# Replacements in a Minibinder Against an NlpC/P60 Domain-Containing Protein

The target is the NlpC/P60 domain-containing protein from Mycobacteroides.

Target sequence: MASIGNELRRVANELIARGTPFAHGGGGIEGPSRGVVDGGSPADRAGDYLKEGFDAGSLAQYVIHKVFGVKIPRTTFEQRRFGTIVAGPDAGDLVYPAAYGGGYATVFLGDGTVLAATRSGELIRTEPFTPVPTNEYVRVVNR

Starting binder, the first reference: MYEELVKEVEEASKKGDKKAVLKLILELVRANSEEGYKFFNPENRKLIYKLTLEEVDEVAEEVKKEHGESEYNREVIDVVAKILKEEIEEARR

Here is the predicted structure of the unmutated complex.
């Protein structure tokens, strides 16, 4: 139904409009939160521990909980095993590029875009969905 | 910033150095970003899948000793190590 995709895009647009950053170790089902100290990494140099934001796992947690009321696991590795592999993405499915071995995912928004928390120093954004044959699509809610 | 680690992963992978590949990937993965995760590719996974479960734990403990300052980082390293051990058992061919 178009209403699920509309809700996902509304949540995504709100995060983007607020300038929500990537923050290593930040975020959860309640919203953005402070990142963690990472021990001299690019995340530390970008100041993630001073930002209120999300990483890839917590962004998925927040969006899925906000729209579907379901709490999924914290990391993209765990989310991949929690959900069910499906043939093609529908709005709310997680997109796992094969190159990242389950360690990175985006949220499919249903309009040919994904919502991404990509790396320290950047803001959460939408990106074009690229349907590569090796992508894995994971459905984390029953519908 | 990850440039040196990226070169080290590529060199370790070419040499077939399974423990070094795992160690460097765990060091990159804790950053929880696209840059760290892209080395979890099929070629590197084939190498990692040749490790024993004990060797995976040994490397994970080593990485936590060097980079486990936050509880979250320690938890991510443990989660990835657990999942890799499960995948190693599933991939026994």
């Amino acid at each position: 139904m178009a209403s699920i995709g509309n809700e996902l895009r509304r949540v995504a647009n709100e995060l983007i409009a607020r300038g929500t950053p990537f923050a290593h170790g930040g975020g959860g089902i309640e919203g953005p939160s402070r990142g963690v100290v990472d021990g001299g990494s690019p995340a530390d140099r970008a100041g993630d521990y001073l930002k209120e934001g999300f990483d890839a796992g917590s962004l998925a947690q927040y969006v899925i909980h906000k729209v579907f009321g379901v709490k999924i696991p914290r990391t993209t590795f765990e989310q991949r095993r929690f959900g069910t592999i499906v043939a093609g993405p529908d709005a709310g499915d997680l997109v796992y590029p094969a190159a990242y071995g389950g360690g990175y995912a985006t949220v499919f928004l249903g309009d040919g875009t994904v919502l991404a928390a990509t790396r320290s120093g950047e803001l959460i954004r939408t990106e074009p969905f690229t349907p590569v044959p090796t992508n894995e699509y994971v459905r984390v809610v029953n519908r | 910033m990850y440039e040196e680690l990226v070169k080290e992963v590529e060199e370790a992978s070419k040499k077939g150095d399974k423990k070094a590949v795992l160690k460097l990937i765990l060091e990159l993965v804790r950053a929880n970003s696209e840059e760290g995760y892209k080395f979890f590719n099929p070629e590197n996974r084939k190498l990692i899948y040749k490790l024993t479960l004990e060797e995976v734990d040994e490397v994970a403990e080593e990485v936590k000793k060097e980079h486990g300052e936050s509880e979250y980082n320690r938890e991510v390293i443990d989660v990835v190590a657990k999942i890799l051990k499960e995948e190693i058992e599933e991939a026994r061919r």

Every structure and binding effect described here is inferred by computation; none has been observed in an experiment.

## Tyrosine 2 to aspartate, phenylalanine 40 to tyrosine

Problem: In the binder's first helix, Tyr2 packs on the target's Pro42. In its third, Phe40 packs on the target's Phe77 and shares a backbone hydrogen bond with Gly101. Does the double replacement disrupt the binder's predicted association with the target?

Solution: No, association is predicted to be essentially unaffected. Asp2 has no lasting contact, while Tyr40 lies against Phe77, Gly101 and Gly102. Tyrosine probably suits this spot because it keeps an aromatic ring against Phe77. The reference stays as it was.

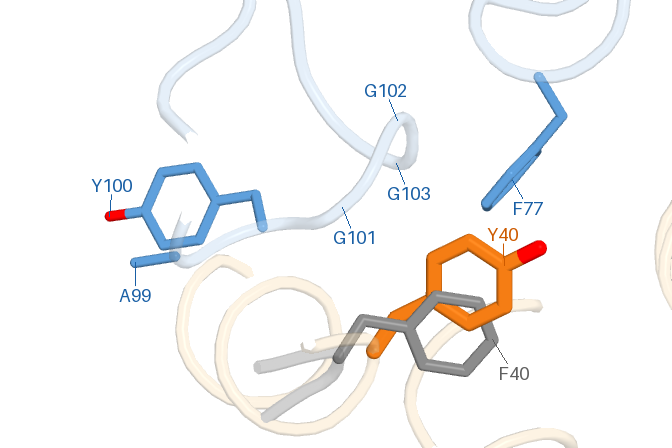
Phenylalanine 40 to tyrosine, with the old side chain in gray, the new one in orange and target residues, including Phe77 and Gly101, in blue. Only one of the repeated predictions is pictured each time, with dashes for its possible hydrogen bonds; the text goes by what most predictions agree on, which may be fewer bonds.

## Arginine 45 to leucine, tyrosine 72 to glutamate

Problem: Arg45, in helix 4, hydrogen-bonds through its side chain to the backbone of the target's Gly101, though it sits near the like-charged Arg80. Tyr72, in helix 6, packs on His24, Gly25, Val36 and Arg74 and hydrogen-bonds to Asp55. Relative to the reference, is this variant a tighter or a looser binder?

Solution: Looser, by prediction. Leu45 only grazes Gly101. Glu72 gains a salt bridge with Arg74 but loses His24 and sits near Asp55, where two negative charges probably repel. The reference is unchanged.

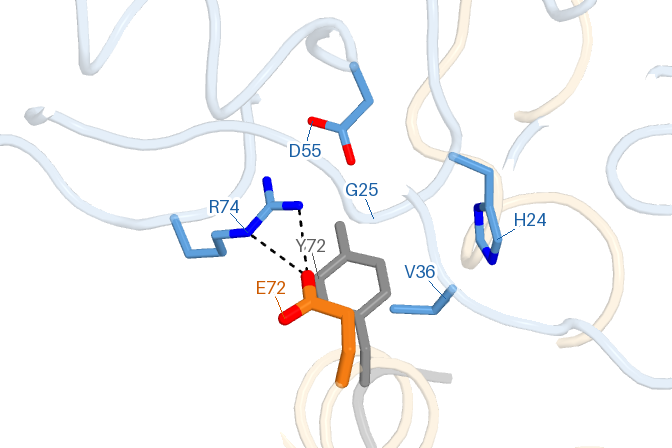
Tyrosine 72 to glutamate, beside the target's His24, Val36, Asp55 and Arg74.

## Tyrosine 72 to serine, glutamate 86 to lysine

Problem: Tyr72 has the contacts just described, and Glu86, further along helix 6, forms a salt bridge with the target's Arg81. Would you please tell me where this variant stands relative to the reference in predicted binding?

Solution: Behind the reference. Ser72 makes only slight contact with Gly25, Val36 and Arg74, and Lys86 has no steady partner. Serine is probably too small to fill tyrosine's place, and lysine shares Arg81's positive charge; the two effects cannot be separated. The reference stands.

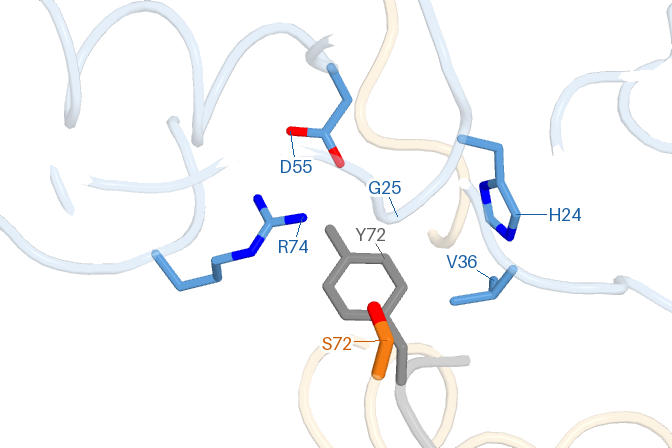
Tyrosine 72 to serine, beside the target's His24, Val36, Asp55 and Arg74.

## Lysine 38 to leucine, isoleucine 83 to proline

Problem: Lys38, in helix 3, packs on the target's Tyr100. Ile83, in helix 6, packs on Phe77 and Arg81. Does the double replacement disrupt the binder's predicted association?

Solution: Yes, association is predicted to be severely disrupted. The model settles on no reliable placement, so there are no new contacts to interpret. Proline often breaks helices, which may be part of the cause. The reference is kept.

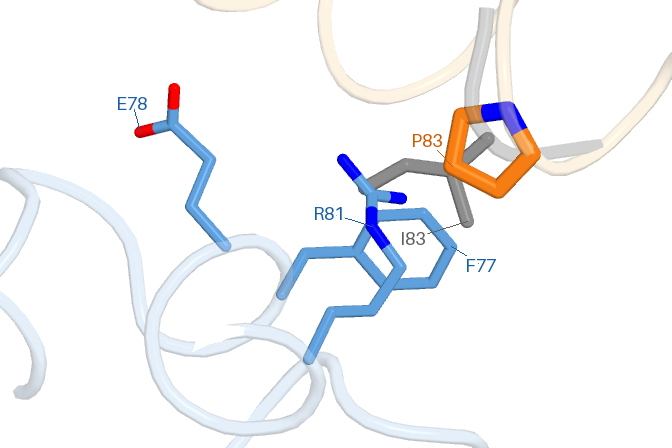
Isoleucine 83 to proline, beside the target's Phe77, Glu78 and Arg81.

## Asparagine 32 to glycine, glutamate 69 to tyrosine

Problem: Asn32, in a loop, packs on and hydrogen-bonds to the target's Asp55. Glu69, in another loop, only brushes Val37 and Gly39. Is this variant a tighter or a looser binder than the reference?

Solution: Tighter, by prediction, so both replacements carry forward. Gly32 has only faint contact with Phe22 and His24, while Tyr69 packs on Asp38. Elsewhere, Glu35 loses a salt bridge with Arg119. Trading a negative side chain for an aromatic one near acidic Asp38 may help, but the contacts do not settle which replacement matters.

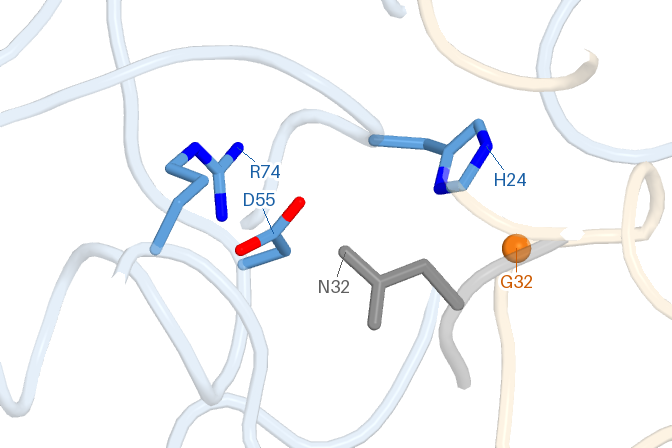
Asparagine 32 to glycine, beside the target's His24, Asp55 and Arg74.

## Glutamate 34 to arginine, asparagine 73 to histidine

Problem: In the new reference, Glu34 (helix 3) hydrogen-bonds to the target's Tyr100, packs on Tyr100 and Thr118, and forms a salt bridge with Arg119. Asn73 (helix 6) hydrogen-bonds to His24 and Asp38. Where does this variant stand in predicted binding?

Solution: Ahead of the reference, and both replacements carry forward. Arg34 keeps Tyr100 and Thr118, adds packing on Tyr104 and forms a salt bridge with Glu127, despite nearby Arg119 and Arg125. His73 keeps both hydrogen bonds and adds packing on the same residues. Gly32 now forms backbone hydrogen bonds with Ser120. The new charge pair with Glu127 is a likely contributor, though neither replacement is tested alone.

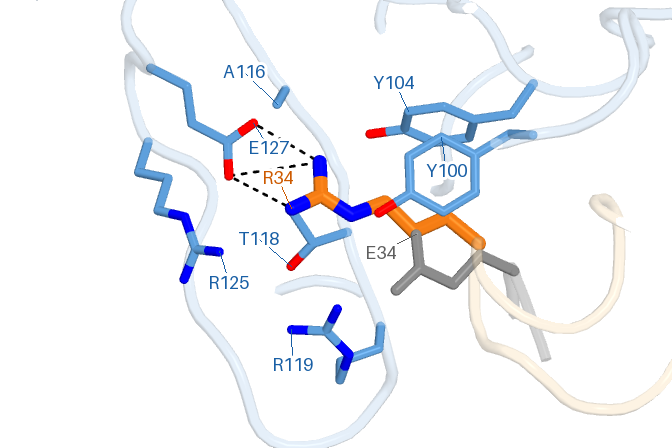
Glutamate 34 to arginine, beside the target's Tyr100, Thr118, Arg119 and Glu127.

## Glycine 32 to tryptophan, glutamate 35 to tryptophan

Problem: Gly32 now bonds to the target's Ser120 through its backbone, and Glu35, in helix 3, forms a salt bridge with Arg119. Do two tryptophans disrupt the predicted association?

Solution: Yes, severely, by prediction. Trp32 packs on His24 but loses the Ser120 bonds; Trp35 packs on Arg119 without a charge to pair with it. Tryptophan's bulk probably suits the glycine position poorly. The reference remains.

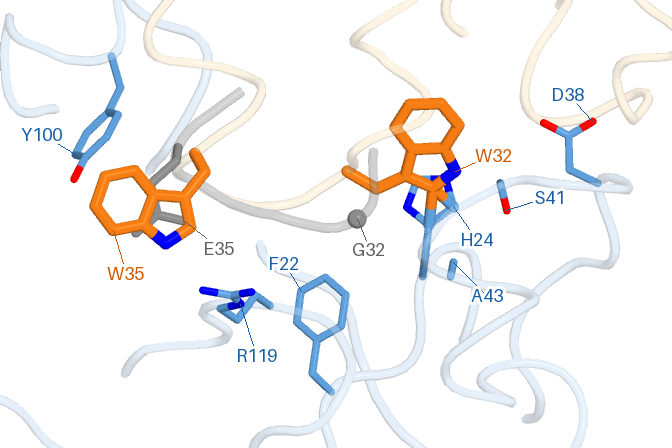
Glycine 32 and glutamate 35 to tryptophan, beside the target's His24, Asp38 and Arg119.

## Lysine 38 to phenylalanine, valine 80 to isoleucine

Problem: Lys38 packs on the target's Tyr100, and Val80, in helix 6, packs on Phe77. Is this variant a tighter or a looser binder?

Solution: Looser, by prediction. Phe38 packs on Ala99 and Tyr100, and Ile80 still packs on Phe77, so contact at both sites survives. The losses lie elsewhere: Arg34 gives up its salt bridge with Glu127, and Tyr37 its packing on Tyr104. The lost charge pair may explain part of the result. The reference stays.

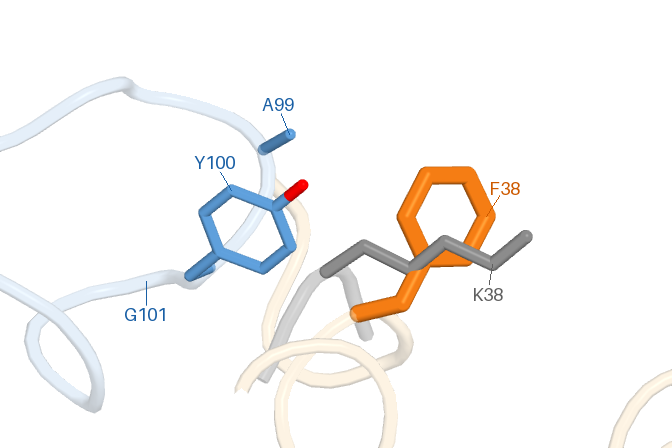
Lysine 38 to phenylalanine, beside the target's Ala99, Tyr100 and Gly101.

## Arginine 45 to lysine, valine 79 to methionine

Problem: Arg45 still bonds to the backbone of the target's Gly101 and sits near Arg80. Val79, in helix 6, packs on Glu78. Would you please tell me where this variant stands in predicted binding?

Solution: Far behind the reference, which is kept. Yet Lys45 retains the Gly101 bond and Met79 still packs on Glu78. Gly32 loses one of its backbone bonds to Ser120, but the contacts do not explain so large a drop.

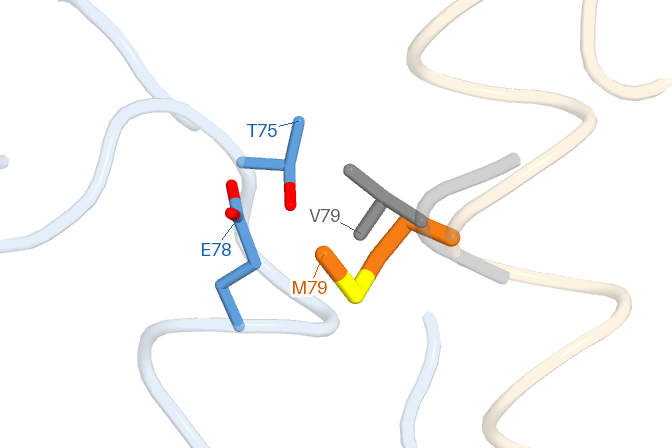
Valine 79 to methionine, beside the target's Thr75 and Glu78.

## Phenylalanine 40 to histidine, isoleucine 83 to asparagine

Problem: Phe40 packs on the target's Phe77. Ile83 packs on Phe77, Glu78 and Arg81. Does this pair of replacements disrupt the predicted association?

Solution: Yes, severely, by prediction. His40 packs on Phe77 and Tyr100; Asn83 hydrogen-bonds to Phe77's backbone and packs on Arg81. Gly32's bonds with Ser120 and Arg34's salt bridge with Glu127 disappear. More polar side chains are probably poorer partners for greasy Phe77. The reference holds.

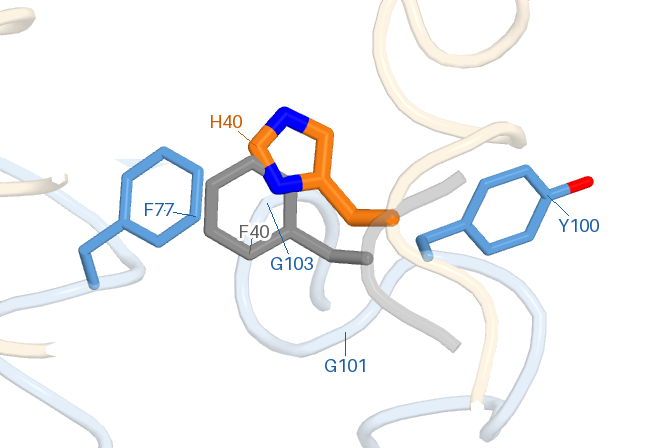
Phenylalanine 40 to histidine, beside the target's Phe77, Tyr100 and Gly101.

## Arginine 34 to tyrosine, histidine 73 to leucine

Problem: Arg34 packs on the target's Tyr100, Tyr104 and Thr118 and pairs with Glu127. His73 packs on and hydrogen-bonds to His24 and Asp38. Is this variant a tighter or a looser binder?

Solution: Much looser, by prediction. Tyr34 keeps the packing and adds Arg119 but loses Glu127, while Leu73 keeps only packing on Asp38. Gly32's bonds with Ser120 also go. Neither new side chain carries a charge, and leucine cannot hydrogen-bond, which probably contributes. The reference is unchanged.

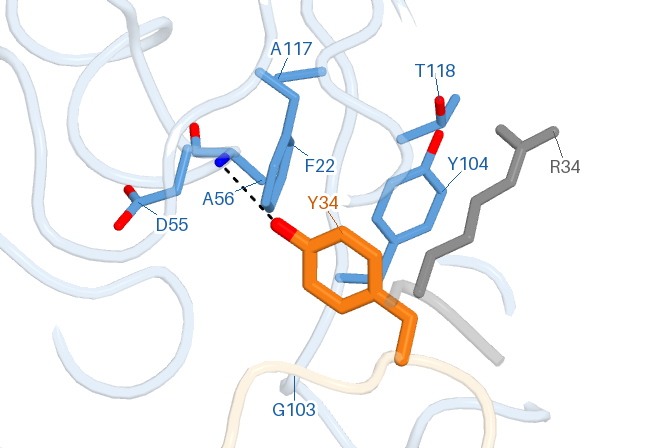
Arginine 34 to tyrosine, beside the target's Tyr104 and Thr118.

## Asparagine 41 to aspartate, glycine 68 to proline

Problem: Asn41, in a loop, lightly touches the target's Gly101. Gly68, in another loop, shares a backbone hydrogen bond with Gly39. Where does this variant stand in predicted binding?

Solution: About level with the reference, which stays in place. Asp41 keeps the light touch; Pro68 has no steady contact. His73 loses its hydrogen bonds to His24 and Asp38, while Ser70 gains one to Asp38 and Arg30 packs on Ser41. These gains and losses may offset one another.

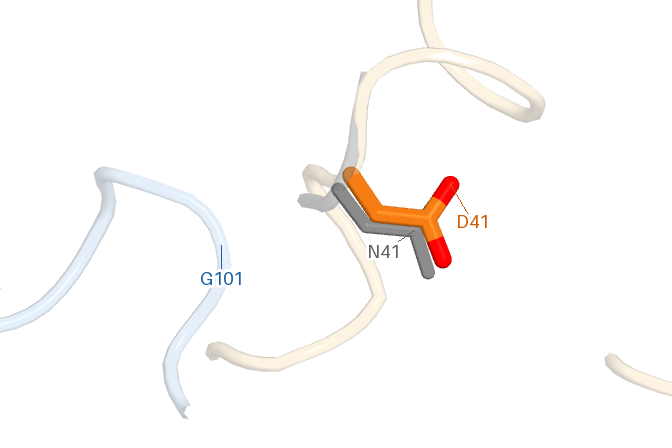
Asparagine 41 to aspartate, beside the target's Gly101.

## Methionine 1 to phenylalanine, isoleucine 83 to phenylalanine

Problem: Met1, at the start of the chain, barely reaches the target's Arg45, while Ile83 packs on Phe77, Glu78 and Arg81. Do two phenylalanines disrupt the predicted association?

Solution: Yes, severely, by prediction. Phe1 packs on Pro42, and Phe83 on Phe77, Arg80 and Arg81. Ser70 loses its packing on Asp38. The larger ring at 83 may fit poorly, but the contacts leave the size of the drop unexplained. The reference remains.

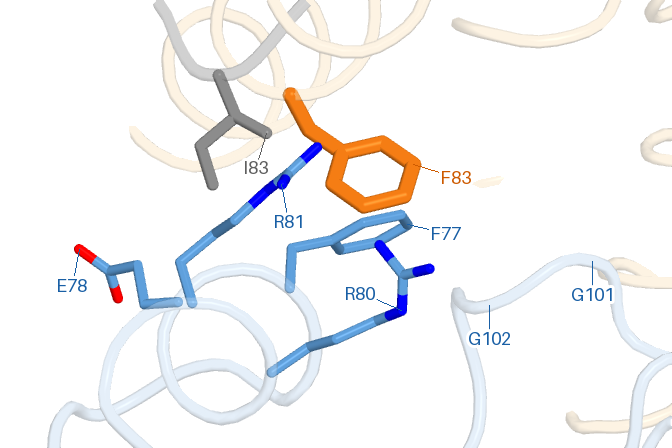
Isoleucine 83 to phenylalanine, beside the target's Phe77, Arg80 and Arg81.

## Arginine 34 to histidine, valine 79 to tyrosine

Problem: Arg34 makes its salt bridge with the target's Glu127 and packs on Tyr100, Tyr104 and Thr118; Val79 packs on Glu78. Is this variant a tighter or a looser binder?

Solution: Much looser, by prediction, and without a trustworthy modelled placement. New contacts therefore cannot be read. Histidine is shorter than arginine and less reliably charged, so it may pair poorly with Glu127. The reference is kept.

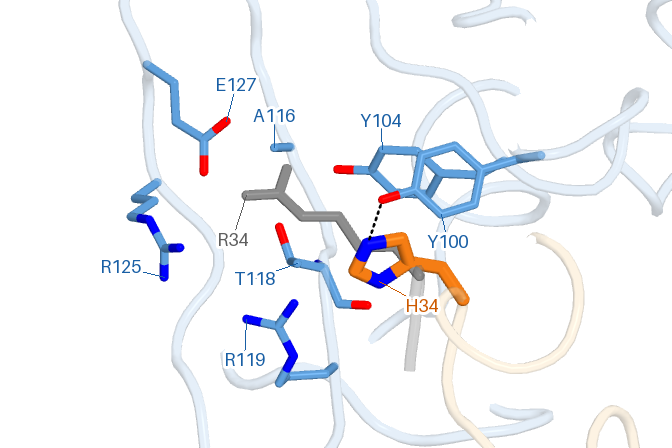
Arginine 34 to histidine, beside the target's Tyr100, Thr118 and Glu127.

## Glutamate 87 to tyrosine, glutamate 90 to isoleucine

Problem: Near the end of helix 6, Glu87 forms salt bridges with the target's Arg80 and Arg81, and Glu90 with Arg81. Where does this variant stand in predicted binding?

Solution: Far behind the reference, which stands. Tyr87 barely meets Arg80, and Ile90 has no steady contact. The likely reason is the loss of negative charge facing two arginines.

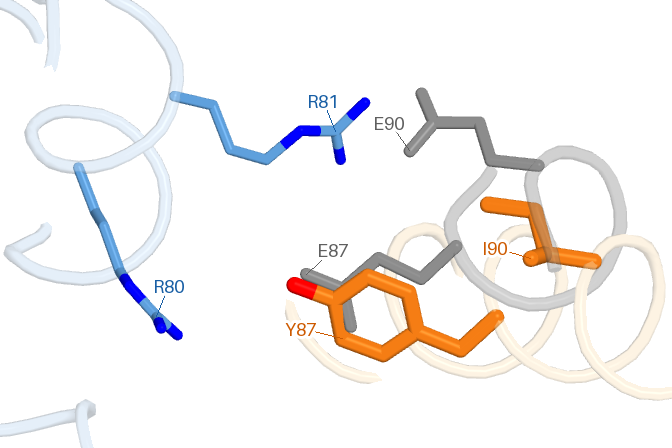
Glutamate 87 to tyrosine and glutamate 90 to isoleucine, beside the target's Arg80 and Arg81.

## Glutamate 87 to arginine, glutamate 90 to lysine

Problem: The same two glutamates, with the same salt bridges to the target's Arg80 and Arg81, now become positive. Does this disrupt the predicted association?

Solution: Yes, severely, by prediction. Arg87 sits near like-charged Arg80, Lys90 finds no steady partner, and Arg45 loses its bond to Gly101. Repulsion between positive charges probably contributes. The reference stays.

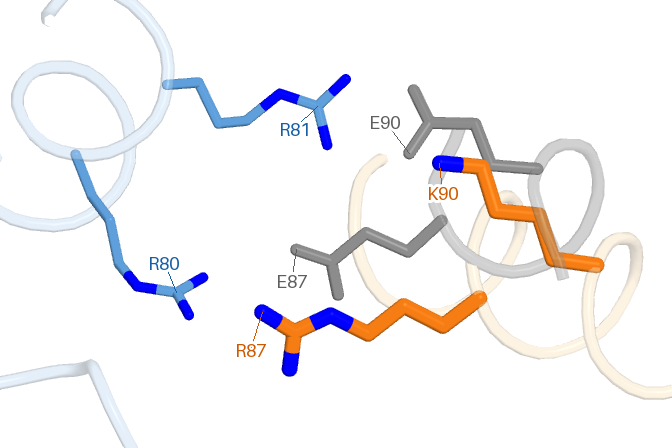
Glutamate 87 to arginine and glutamate 90 to lysine, beside the target's Arg80 and Arg81.

## Arginine 30 to glutamate, valine 79 to leucine

Problem: Arg30, in helix 2, forms a salt bridge with the target's Asp38 and hydrogen-bonds to its backbone. Val79 packs on Glu78. Is this variant a tighter or a looser binder?

Solution: Much looser, by prediction. Glu30 bonds instead to the backbone of Ala43, and Leu79 packs on Thr75, Phe77 and Glu78. Gly32 loses its bonds with Ser120. Glutamate cannot pair with acidic Asp38, a likely part of the cost. The reference is unchanged.

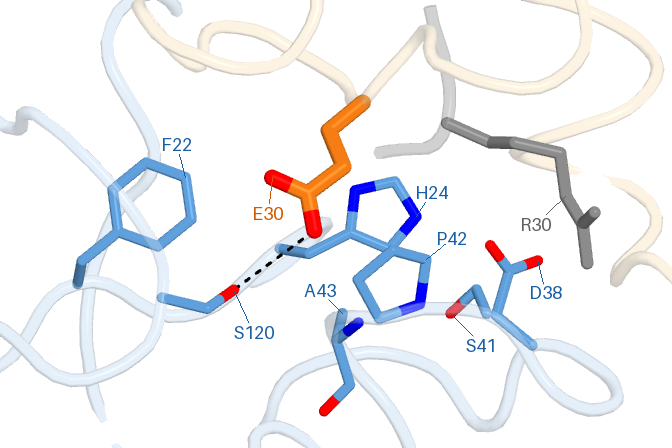
Arginine 30 to glutamate, beside the target's His24, Asp38 and Ala43.

## Glutamate 35 to valine, tyrosine 37 to tryptophan

Problem: In helix 3, Glu35 forms a salt bridge with the target's Arg119, and Tyr37 packs on Phe77, Gly103 and Tyr104. Where does this variant stand in predicted binding?

Solution: Behind the reference. Val35 packs on Arg119 but cannot pair with its charge. Trp37 gains Tyr100 and loses Tyr104, and Gly32's bonds with Ser120 vanish. The lost charge pair probably matters, though the two replacements are not separated.

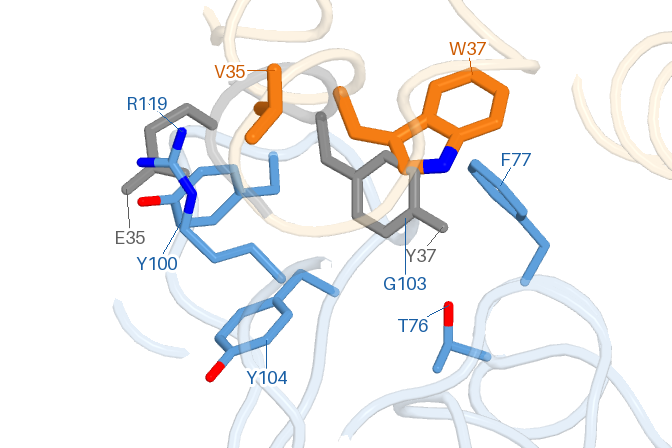
Glutamate 35 to valine and tyrosine 37 to tryptophan, beside the target's Phe77, Tyr104 and Arg119.

## The final design

The last reference is the overall best, predicted to bind far better than the starting binder. It carries glycine 32, arginine 34, tyrosine 69 and histidine 73.

Final sequence: MYEELVKEVEEASKKGDKKAVLKLILELVRAGSREGYKFFNPENRKLIYKLTLEEVDEVAEEVKKEHGYSEYHREVIDVVAKILKEEIEEARR

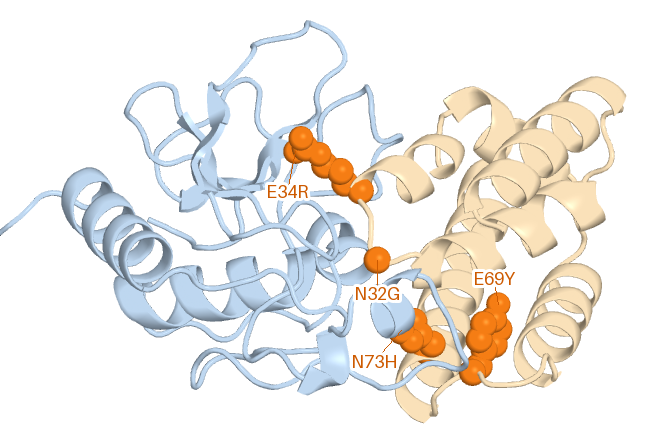
The whole final complex, with the target in pale blue, the binder in pale orange and the side chains that differ from the start as orange spheres.

## What this target wants from a binder

The predictions favor matching charges around the edges of the interface. The target's Arg80 and Arg81 call for negative side chains at binder positions 87 and 90: both paired replacements there, neutral and positive, are predicted to be far worse. Glu86 probably serves the same patch. Asp38 favors Arg30, Arg119 favors Glu35, and Glu127 favors Arg34, which outperforms glutamate, tyrosine and histidine in the variants tried.

In the middle, Phe77 favors greasy or aromatic neighbors. Position 40 accepts phenylalanine or tyrosine, while histidine appears in a much weaker variant. Ile83 is best left alone, since proline, asparagine and phenylalanine all accompany large predicted losses. Val79 shows the same pattern with methionine, tyrosine and leucine, although its contacts do not say why.

Tyr72 favors a large side chain that can also hydrogen-bond; glutamate and serine both accompany losses. Histidine at 73 is favored over leucine, and a small residue at 32 over tryptophan. Positions 2, 41 and 68 look more forgiving.

What to avoid is like charge against like, bulk at position 32, and proline within helix 6. Because every variant pairs two replacements, each single-position lesson remains a computed tendency, not an isolated effect.